Target, a DUF7793 domain-containing protein from Bacteroidota (possibly a single domain of it): MKLLNEIKFNYGKVQLYESKLVRIEVFSGTIIGLAESKSMNDAIGTLSEGKECLILIVADEFAQFDRDTSDFSASEEGQRYTIGDALVVKSLSQKILANFYLKFNKPTKPTRIFTNEKEAAEWLLSLETK

Starting binder, a nanobody (VHH): QVQLVESGGGLVQAGGSLRLSCAASGRTSSIDVMGWFRQAPGKEREFVAVVMWSPDYTDYAHSVKGRFTISRDNAKNTVYLQMNSLKPEDTAVYYCAVLLSRSNNLDFDYWGQGTQVTVSS

Predicted complex (target, then binder):
Amino acid sequence: MKLLNEIKFNYGKVQLYESKLVRIEVFSGTIIGLAESKSMNDAIGTLSEGKECLILIVADEFAQFDRDTSDFSASEEGQRYTIGDALVVKSLSQKILANFYLKFNKPTKPTRIFTNEKEAAEWLLSLETK
Amino acid sequence: QVQLVESGGGLVQAGGSLRLSCAASGRTSSIDVMGWFRQAPGKEREFVAVVMWSPDYTDYAHSVKGRFTISRDNAKNTVYLQMNSLKPEDTAVYYCAVLLSRSNNLDFDYWGQGTQVTVSS
Repeated sequence: MKLLNEIKFNYGKVQLYESKLVRIEVFSGTIIGLAESKSMNDAIGTLSEGKECLILIVADEFAQFDRDTSDFSASEEGQRYTIGDALVVKSLSQKILANFYLKFNKPTKPTRIFTNEKEAAEWLLSLETK
Repeated sequence: QVQLVESGGGLVQAGGSLRLSCAASGRTSSIDVMGWFRQAPGKEREFVAVVMWSPDYTDYAHSVKGRFTISRDNAKNTVYLQMNSLKPEDTAVYYCAVLLSRSNNLDFDYWGQGTQVTVSS
């Protein structure tokens, strides 16, 4: 899949691909709070020219996300550019925690947690095939 | 930083009950989530139950829902697992885990040493 454009931060990068896919990579050893979440959301809007996107979030094993980030990701503002979200985590316990916050926050757009990036991308692309 | 001590394990007949405790000590002012996992011999560790520190929100593995109850005592920095209607399949080492609100990753920060639960038929 061809990379079309990107915006880089100290804590990650936001990359626009063909097929409305936006890949967000969050780097190890950084803390993603509300301010970082809003900046990445703004980056999605800039890259997509305000259009809705398929959001693939890849978190390094040591990336930090606080509860405010989880709350924002599920909010109307955080899902402003979202057709669907996939979060890729590295371990079973990360998946359990992420699903727990997902159940608590109850986002309105399709949202799933994966441990495999290829499966996550395939699921996202399937949201557009009908 | 944070130490977790599980207790309350033991041998019990099928249909019986046990109550596990996990006391957190050290730098506990920022607890966000606590939970229980278990591992049977020759199997992978599996999720049992989890509770949010504030608000009081819980979730359970399907296999234990309705039989197990997680609860917390914020004053004692302790979580409990009340296990009722125990089955031989519940036999495992039970581990407590904690996530602090200012953690350095998406995963649980600290794990206990485990307590053995054995359910005889």

The site is largely helical, with target Leu97, Phe100, Tyr101 and Phe104 forming a hydrophobic face next to Lys103. Beside it lie Ser91 to Ile96, a loop from Ala63 to Asp66, and Arg67. Residues are numbered sequentially along each chain, not by an antibody scheme. All structures and outcomes here are computed, and none has been tested in the laboratory.

## Design 1: Phe108Ile

What happens when Phe108Ile is made in CDR3 of the starting nanobody?

Prediction: The mutation is strongly disfavored by the calculation. Phe108 rests against target Ser93 and Leu97, whereas the variant cannot be placed on the target with confidence. Isoleucine is also hydrophobic, so the ring's size and flat shape may be what matters.

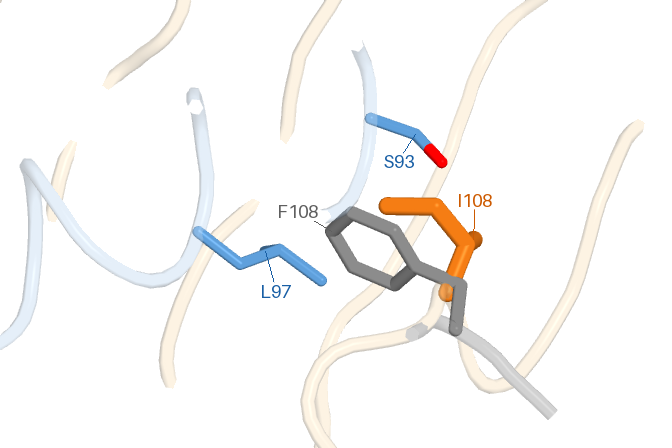
Phe108Ile near target Ser93 and Leu97, with the old side chain gray, the new one orange and target residues blue. In every panel, a dashed line is a polar contact in that particular model; the text counts only contacts that most of the models share.

## Design 2: Leu99Phe

How does the starting nanobody respond to Leu99Phe in CDR3?

Prediction: This is a much poorer predicted binder. Leu99 lies against target Leu97 and Tyr101, but with phenylalanine no reliable binding arrangement emerges. A rigid ring may be too bulky for this space.

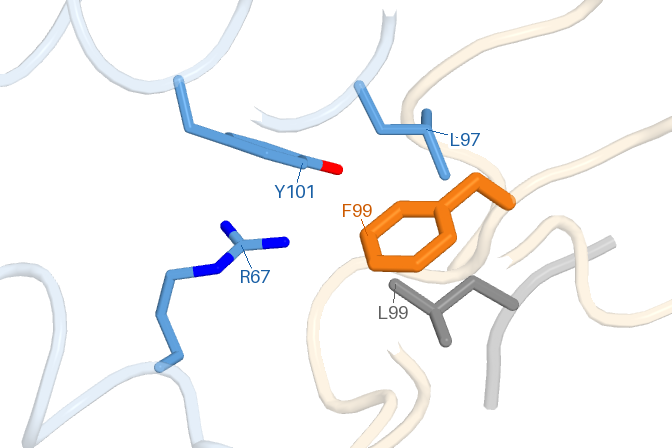
Leu99Phe with target Arg67, Leu97 and Tyr101.

## Design 3: Asp32Phe

What does Asp32Phe do in CDR1?

Prediction: It is computed to be highly unfavorable. Asp32 forms a salt bridge with target Arg67 and a hydrogen bond to target Tyr101. Phenylalanine can make neither, a likely reason why the variant's placement is uncertain.

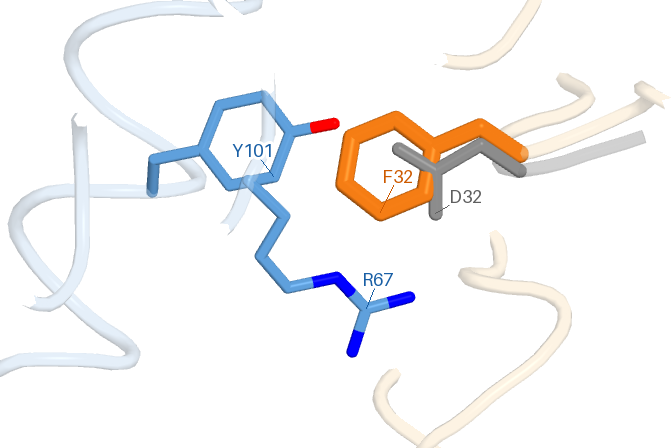
Asp32Phe, overlaid on the earlier design's pose, with target Arg67 and Tyr101.

## Design 4: Leu99Lys

What is the effect of Leu99Lys in CDR3?

Prediction: The mutation is favored by the calculation, and this design becomes the current lead. Lys99 keeps leucine's contact with target Leu97 and gives up the one with target Tyr101, which binder Val33 now touches. Lysine's slender, flexible chain may supply hydrophobic contact while leaving its neighbors room to settle.

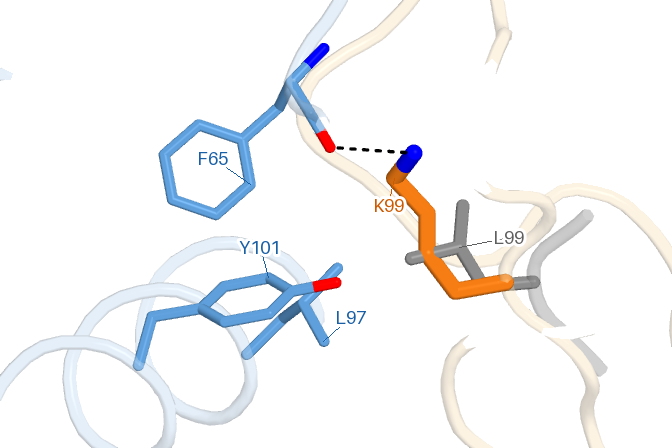
Leu99Lys with target Phe65, Leu97 and Tyr101.

## Design 5: Leu106Asn

How does the current lead fare with Leu106Asn in CDR3?

Prediction: The change is predicted to be neutral and is not kept. Like leucine, Asn106 sits against target Phe65, and it adds hydrogen bonds to target Gln94 and the backbone of target Ala63. These may only repay the cost of taking a polar amide out of water.

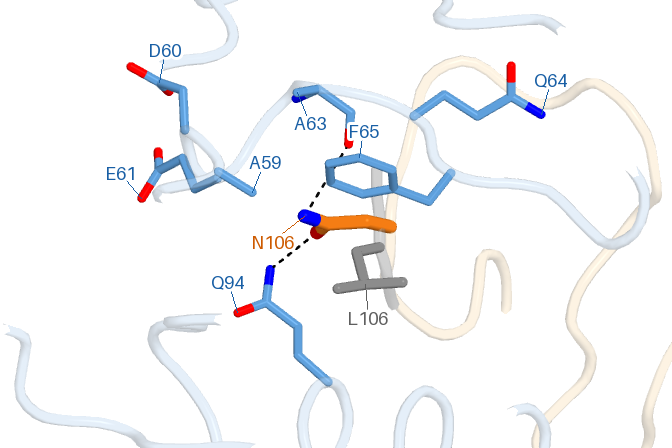
Leu106Asn among target residues including Ala63, Phe65 and Gln94.

## Design 6: Val33Ile, Val51Thr, Ser103Val

What comes of combining Val33Ile in CDR1, Val51Thr in CDR2 and Ser103Val in CDR3?

Prediction: The combination is predicted to be strongly deleterious. Ile33 retains valine's contacts with target Phe100 and Tyr101 but loses Leu97. Binder positions 51 and 103, which only grazed the target, now make no consistent contact.

Binder Met52 and Ser54 also lose hold of target Arg67, and binder Tyr57 loses a hydrogen bond to the backbone of target Lys103. CDR2 may have been disturbed, but no single mutation can be blamed.

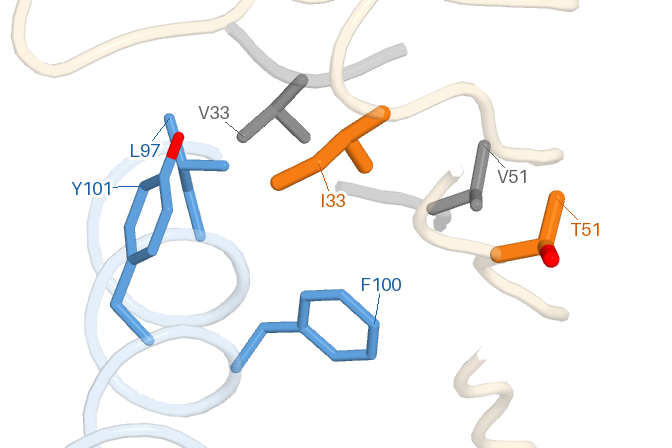
Val33Ile and Val51Thr with target Leu97, Phe100 and Tyr101.

## Design 7: Asn104Pro

Does Asn104Pro in CDR3 make a difference?

Prediction: It is computed to be about neutral, so the current lead stands. Both residues merely brush target Phe62, Ala63 and Gln64. The loop seems to accept proline's constrained backbone without profiting from it.

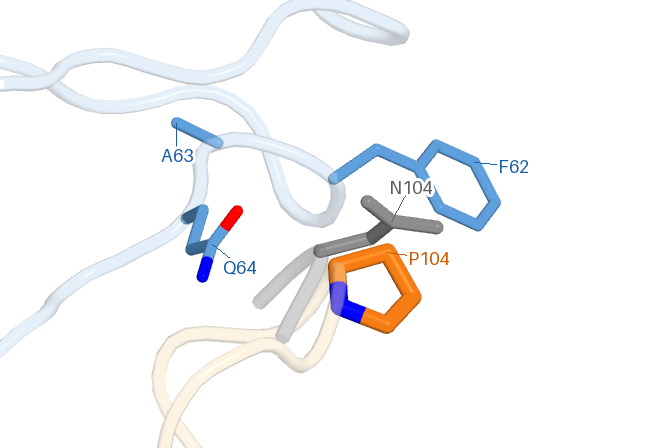
Asn104Pro with target Phe62, Ala63 and Gln64.

## Design 8: Asn105His

What follows from Asn105His in CDR3?

Prediction: This is a better predicted binder and becomes the current lead, carrying Leu99Lys and Asn105His. Asn105 skims target Asp60 to Ala63, Phe65 and Gln94, while His105 has no persistent target contact in this design. The contacts do not explain the gain.

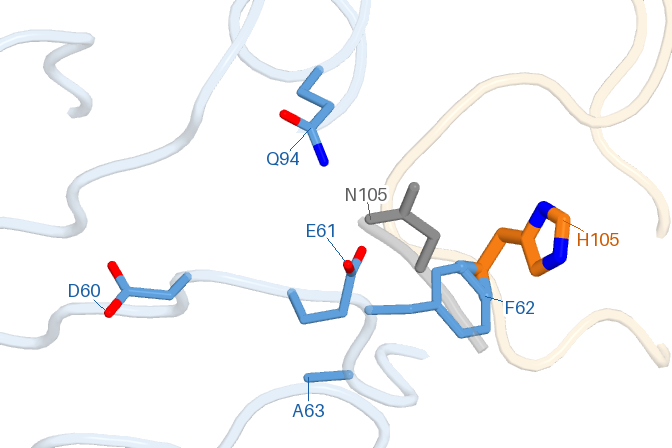
Asn105His with target Asp60, Glu61, Phe62, Ala63 and Gln94.

## Design 9: Phe108Gln

How is Phe108Gln in CDR3 received?

Prediction: It is heavily disfavored by the calculation. The ring's contacts with target Ser93 and Leu97 vanish, Gln108 finds no stable partner, and the nanobody shifts. Binder Phe37 moves from target Ser93 to Leu92, binder Asp32 stops packing against target Tyr101, and binder Asn104 leaves target Ile31. Taken with the isoleucine result, this suggests that the ring anchors the pose.

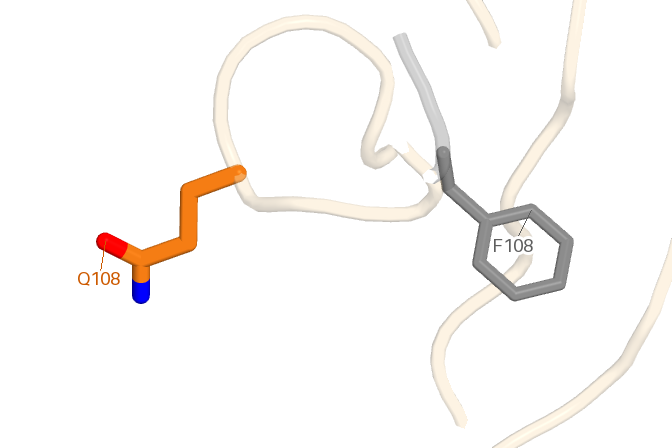
Phe108Gln, with the earlier binder overlaid on the new pose and no target residue near enough to draw.

## Design 10: Lys99Arg

What does exchanging one basic residue for another, Lys99Arg, do in CDR3?

Prediction: The exchange is computed to be unfavorable. Arg99 keeps the contact with target Leu97 and adds hydrogen bonds to target Tyr101 and the backbone of Phe65, while the backbone of binder Leu106 bonds to target Gln94. However, binder Asp32 no longer packs against target Tyr101, and binder Asn104 loses target Ile31. Arginine's broad tip may displace its neighbors, at a cost the new bonds do not cover.

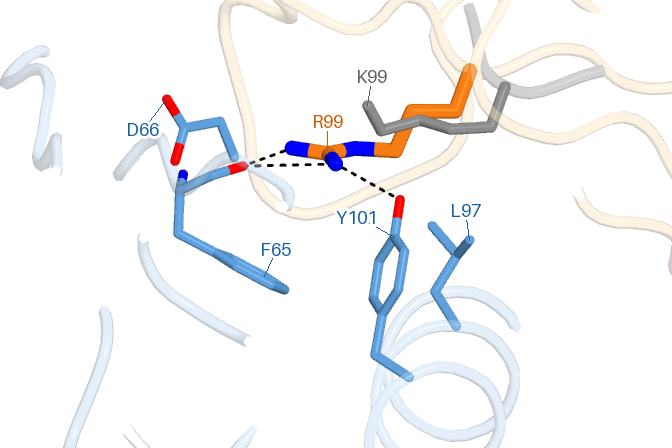
Lys99Arg with target Phe65, Asp66, Leu97 and Tyr101.

## Design 11: Asp107Thr

What is the result of Asp107Thr in CDR3?

Prediction: The mutation is predicted to be deleterious. Asp107 hydrogen-bonds to target Ser93 and fits against Ser93 and Gln94, whereas threonine only lightly touches Ser93 and Leu97. Binder Leu106 trades target Phe65 for Gln94 and Leu97, and binder Asp32 and Phe37 shift their packing. A carboxylate is well suited to accept a bond from serine, and here it may hold the loop in register.

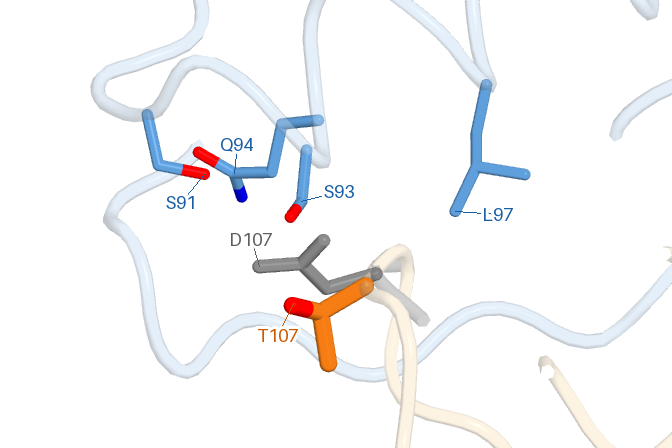
Asp107Thr with target Ser91, Ser93, Gln94 and Leu97.

## Design 12: Ser54Asn, Pro55Gly, Lys99Asn

How do Ser54Asn and Pro55Gly in CDR2 fare together with Lys99Asn in CDR3?

Prediction: They give a poorer predicted binder than the current lead. Binder position 54 has no lasting contact before or after, and glycine gives up proline's contact with target Phe104. Asn99 still touches target Leu97 and gains a hydrogen bond to target Tyr101. Lost packing, a looser CDR2 or the removal of lysine could each contribute, and this design cannot separate them.

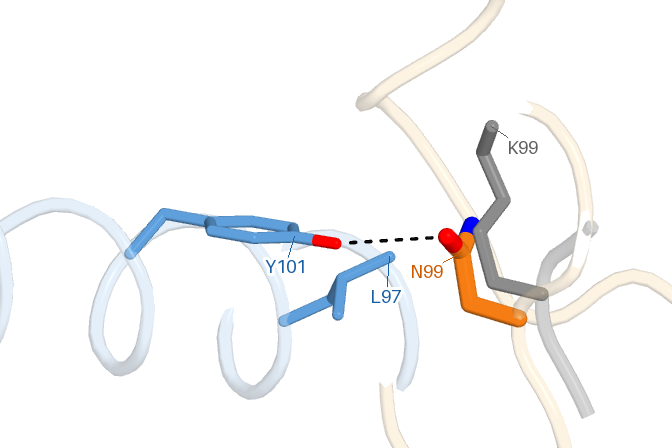
Lys99Asn with target Leu97 and Tyr101.

## Design 13: Leu106Tyr

What happens with Leu106Tyr in CDR3?

Prediction: The mutation is disfavored by the calculation. Tyr106 leaves leucine's partner, target Phe65, and reaches target Leu87, Ala98 and Tyr101, while binder Asp32 loses its packing against that tyrosine. Since asparagine is tolerated here, the trouble is probably size: the large ring takes a different position and may crowd the interface.

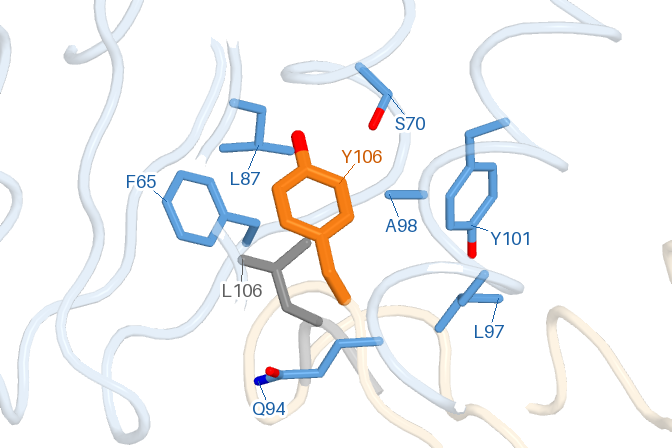
Leu106Tyr among target residues including Phe65, Leu87, Ala98 and Tyr101.

## Design 14: Asp107Ala

How does Asp107Ala in CDR3 compare with the current lead?

Prediction: It is computed to be unfavorable. Alanine loses aspartate's hydrogen bond to target Ser93 and its contact with Gln94, making only glancing contact with Ser93 and Leu97. Framework residues Phe37 and Trp111 come away from target Ser93, and binder Asp32 stops packing against target Tyr101. Binder Leu106 gains target Gln94, Leu97 and Tyr101, apparently without making up the loss. As with threonine, the missing carboxylate is the likely cause.

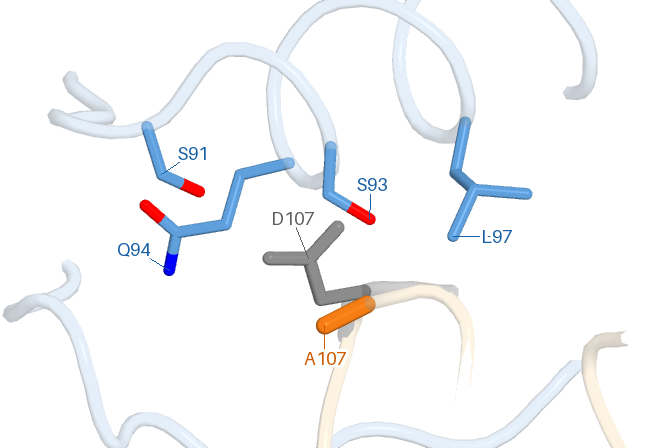
Asp107Ala with target Ser91, Ser93, Gln94 and Leu97.

## Design 15: Met52Ile

What does Met52Ile do in CDR2?

Prediction: The variant is a poorer predicted binder. Met52 nestles among target Phe100, Tyr101 and Phe104. Isoleucine keeps both phenylalanines but loses Tyr101, which binder Lys99 now touches. Methionine's longer, unbranched chain probably fits this aromatic cluster better.

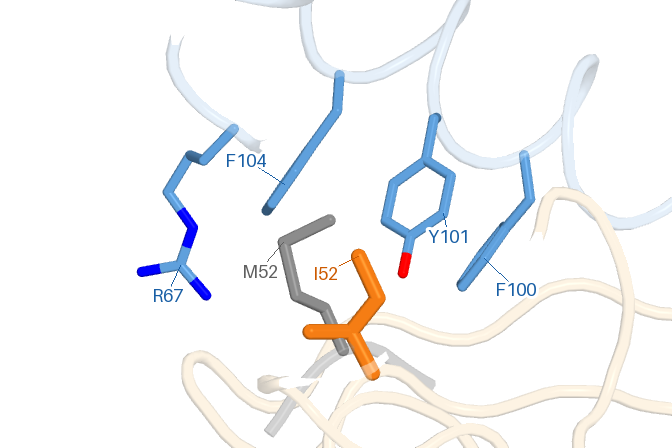
Met52Ile with target Arg67, Phe100, Tyr101 and Phe104.

## Design 16: Asp32Glu, Val50Ile, Tyr57Phe

What comes of Asp32Glu in CDR1 alongside Val50Ile and Tyr57Phe in CDR2?

Prediction: The set is predicted to be beneficial, and all three mutations join the current lead. Glu32 preserves the hydrogen bond and packing with target Tyr101, though the salt bridge to target Arg67 is gone. Ile50 still meets target Phe100, and Phe57 retains target Phe100, Lys103 and Phe104. An added methylene and a removed hydroxyl may suit this hydrophobic face, but the gain cannot be assigned to any one mutation.

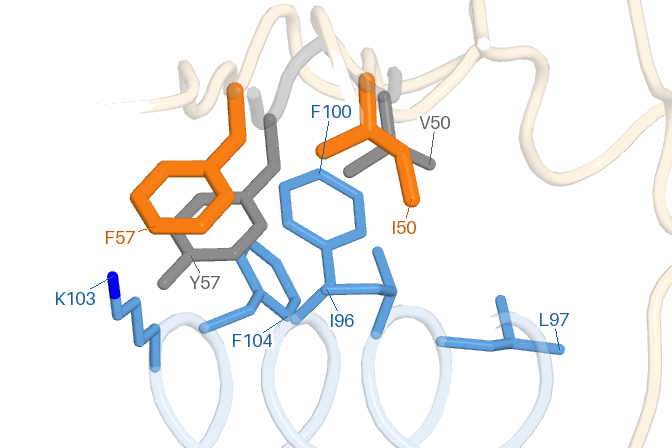
Tyr57Phe and Val50Ile with target Ile96, Leu97, Phe100, Lys103 and Phe104.

## Design 17: Asp59Thr

What is the effect of Asp59Thr in CDR2?

Prediction: The mutation is disfavored by the calculation and is not kept. Threonine still touches target Phe100 but loses aspartate's salt bridge and packing with target Lys103. Binder Phe108 also parts from target Ser93. The charge pair probably helps secure this edge of the interface.

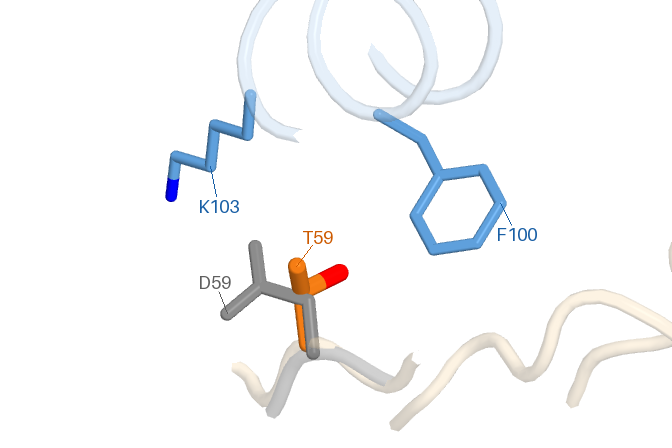
Asp59Thr with target Phe100 and Lys103.

## The resulting nanobody

Design 16 is the best overall, carrying Asp32Glu, Val50Ile, Tyr57Phe, Leu99Lys and Asn105His. It is a far better predicted binder than the start, and its interface is modelled with confidence.

Final sequence: QVQLVESGGGLVQAGGSLRLSCAASGRTSSIEVMGWFRQAPGKEREFVAIVMWSPDFTDYAHSVKGRFTISRDNAKNTVYLQMNSLKPEDTAVYYCAVKLSRSNHLDFDYWGQGTQVTVSS

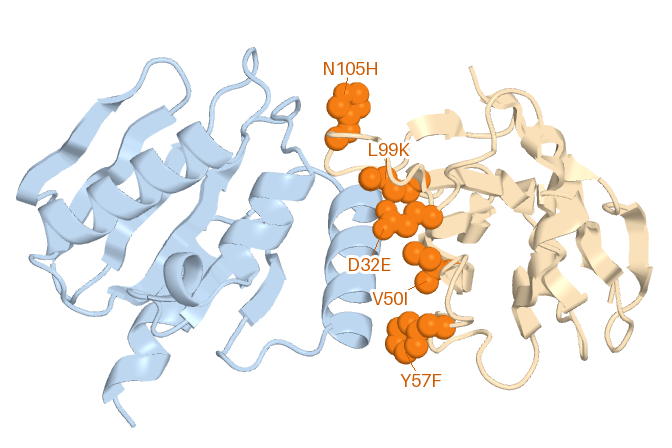
The whole final complex, with the target pale blue, the binder pale orange and side chains that differ from the start as orange spheres.

## What this target wants

The predictions favor hydrophobic cover for target Leu97, Phe100, Tyr101 and Phe104, supplied by binder Val33, Ile50, Met52, Pro55 and Phe57, with framework Phe37 and Phe47 against target Ile96. The clearest single-position preferences are an aromatic ring at binder 108, flexible methionine at 52 and slender lysine at 99.

Around this core, they favor acidic binder residues: Asp107 for target Ser91 and Ser93, Asp59 for target Lys103, and aspartate or glutamate at 32 for target Tyr101. Beside the target loop, binder 104 tolerates proline and 106 accepts leucine or asparagine. Histidine is preferred at 105 for unclear reasons, and it touches target Gln64 in the final model.

The calculations argue against bulky rings at binder 32, 99 and 106, arginine at 99, and removing the ring at 108 or the acids at 59 and 107. Added hydrogen bonds or contacts do not by themselves improve predicted binding, particularly when neighboring residues lose their fit.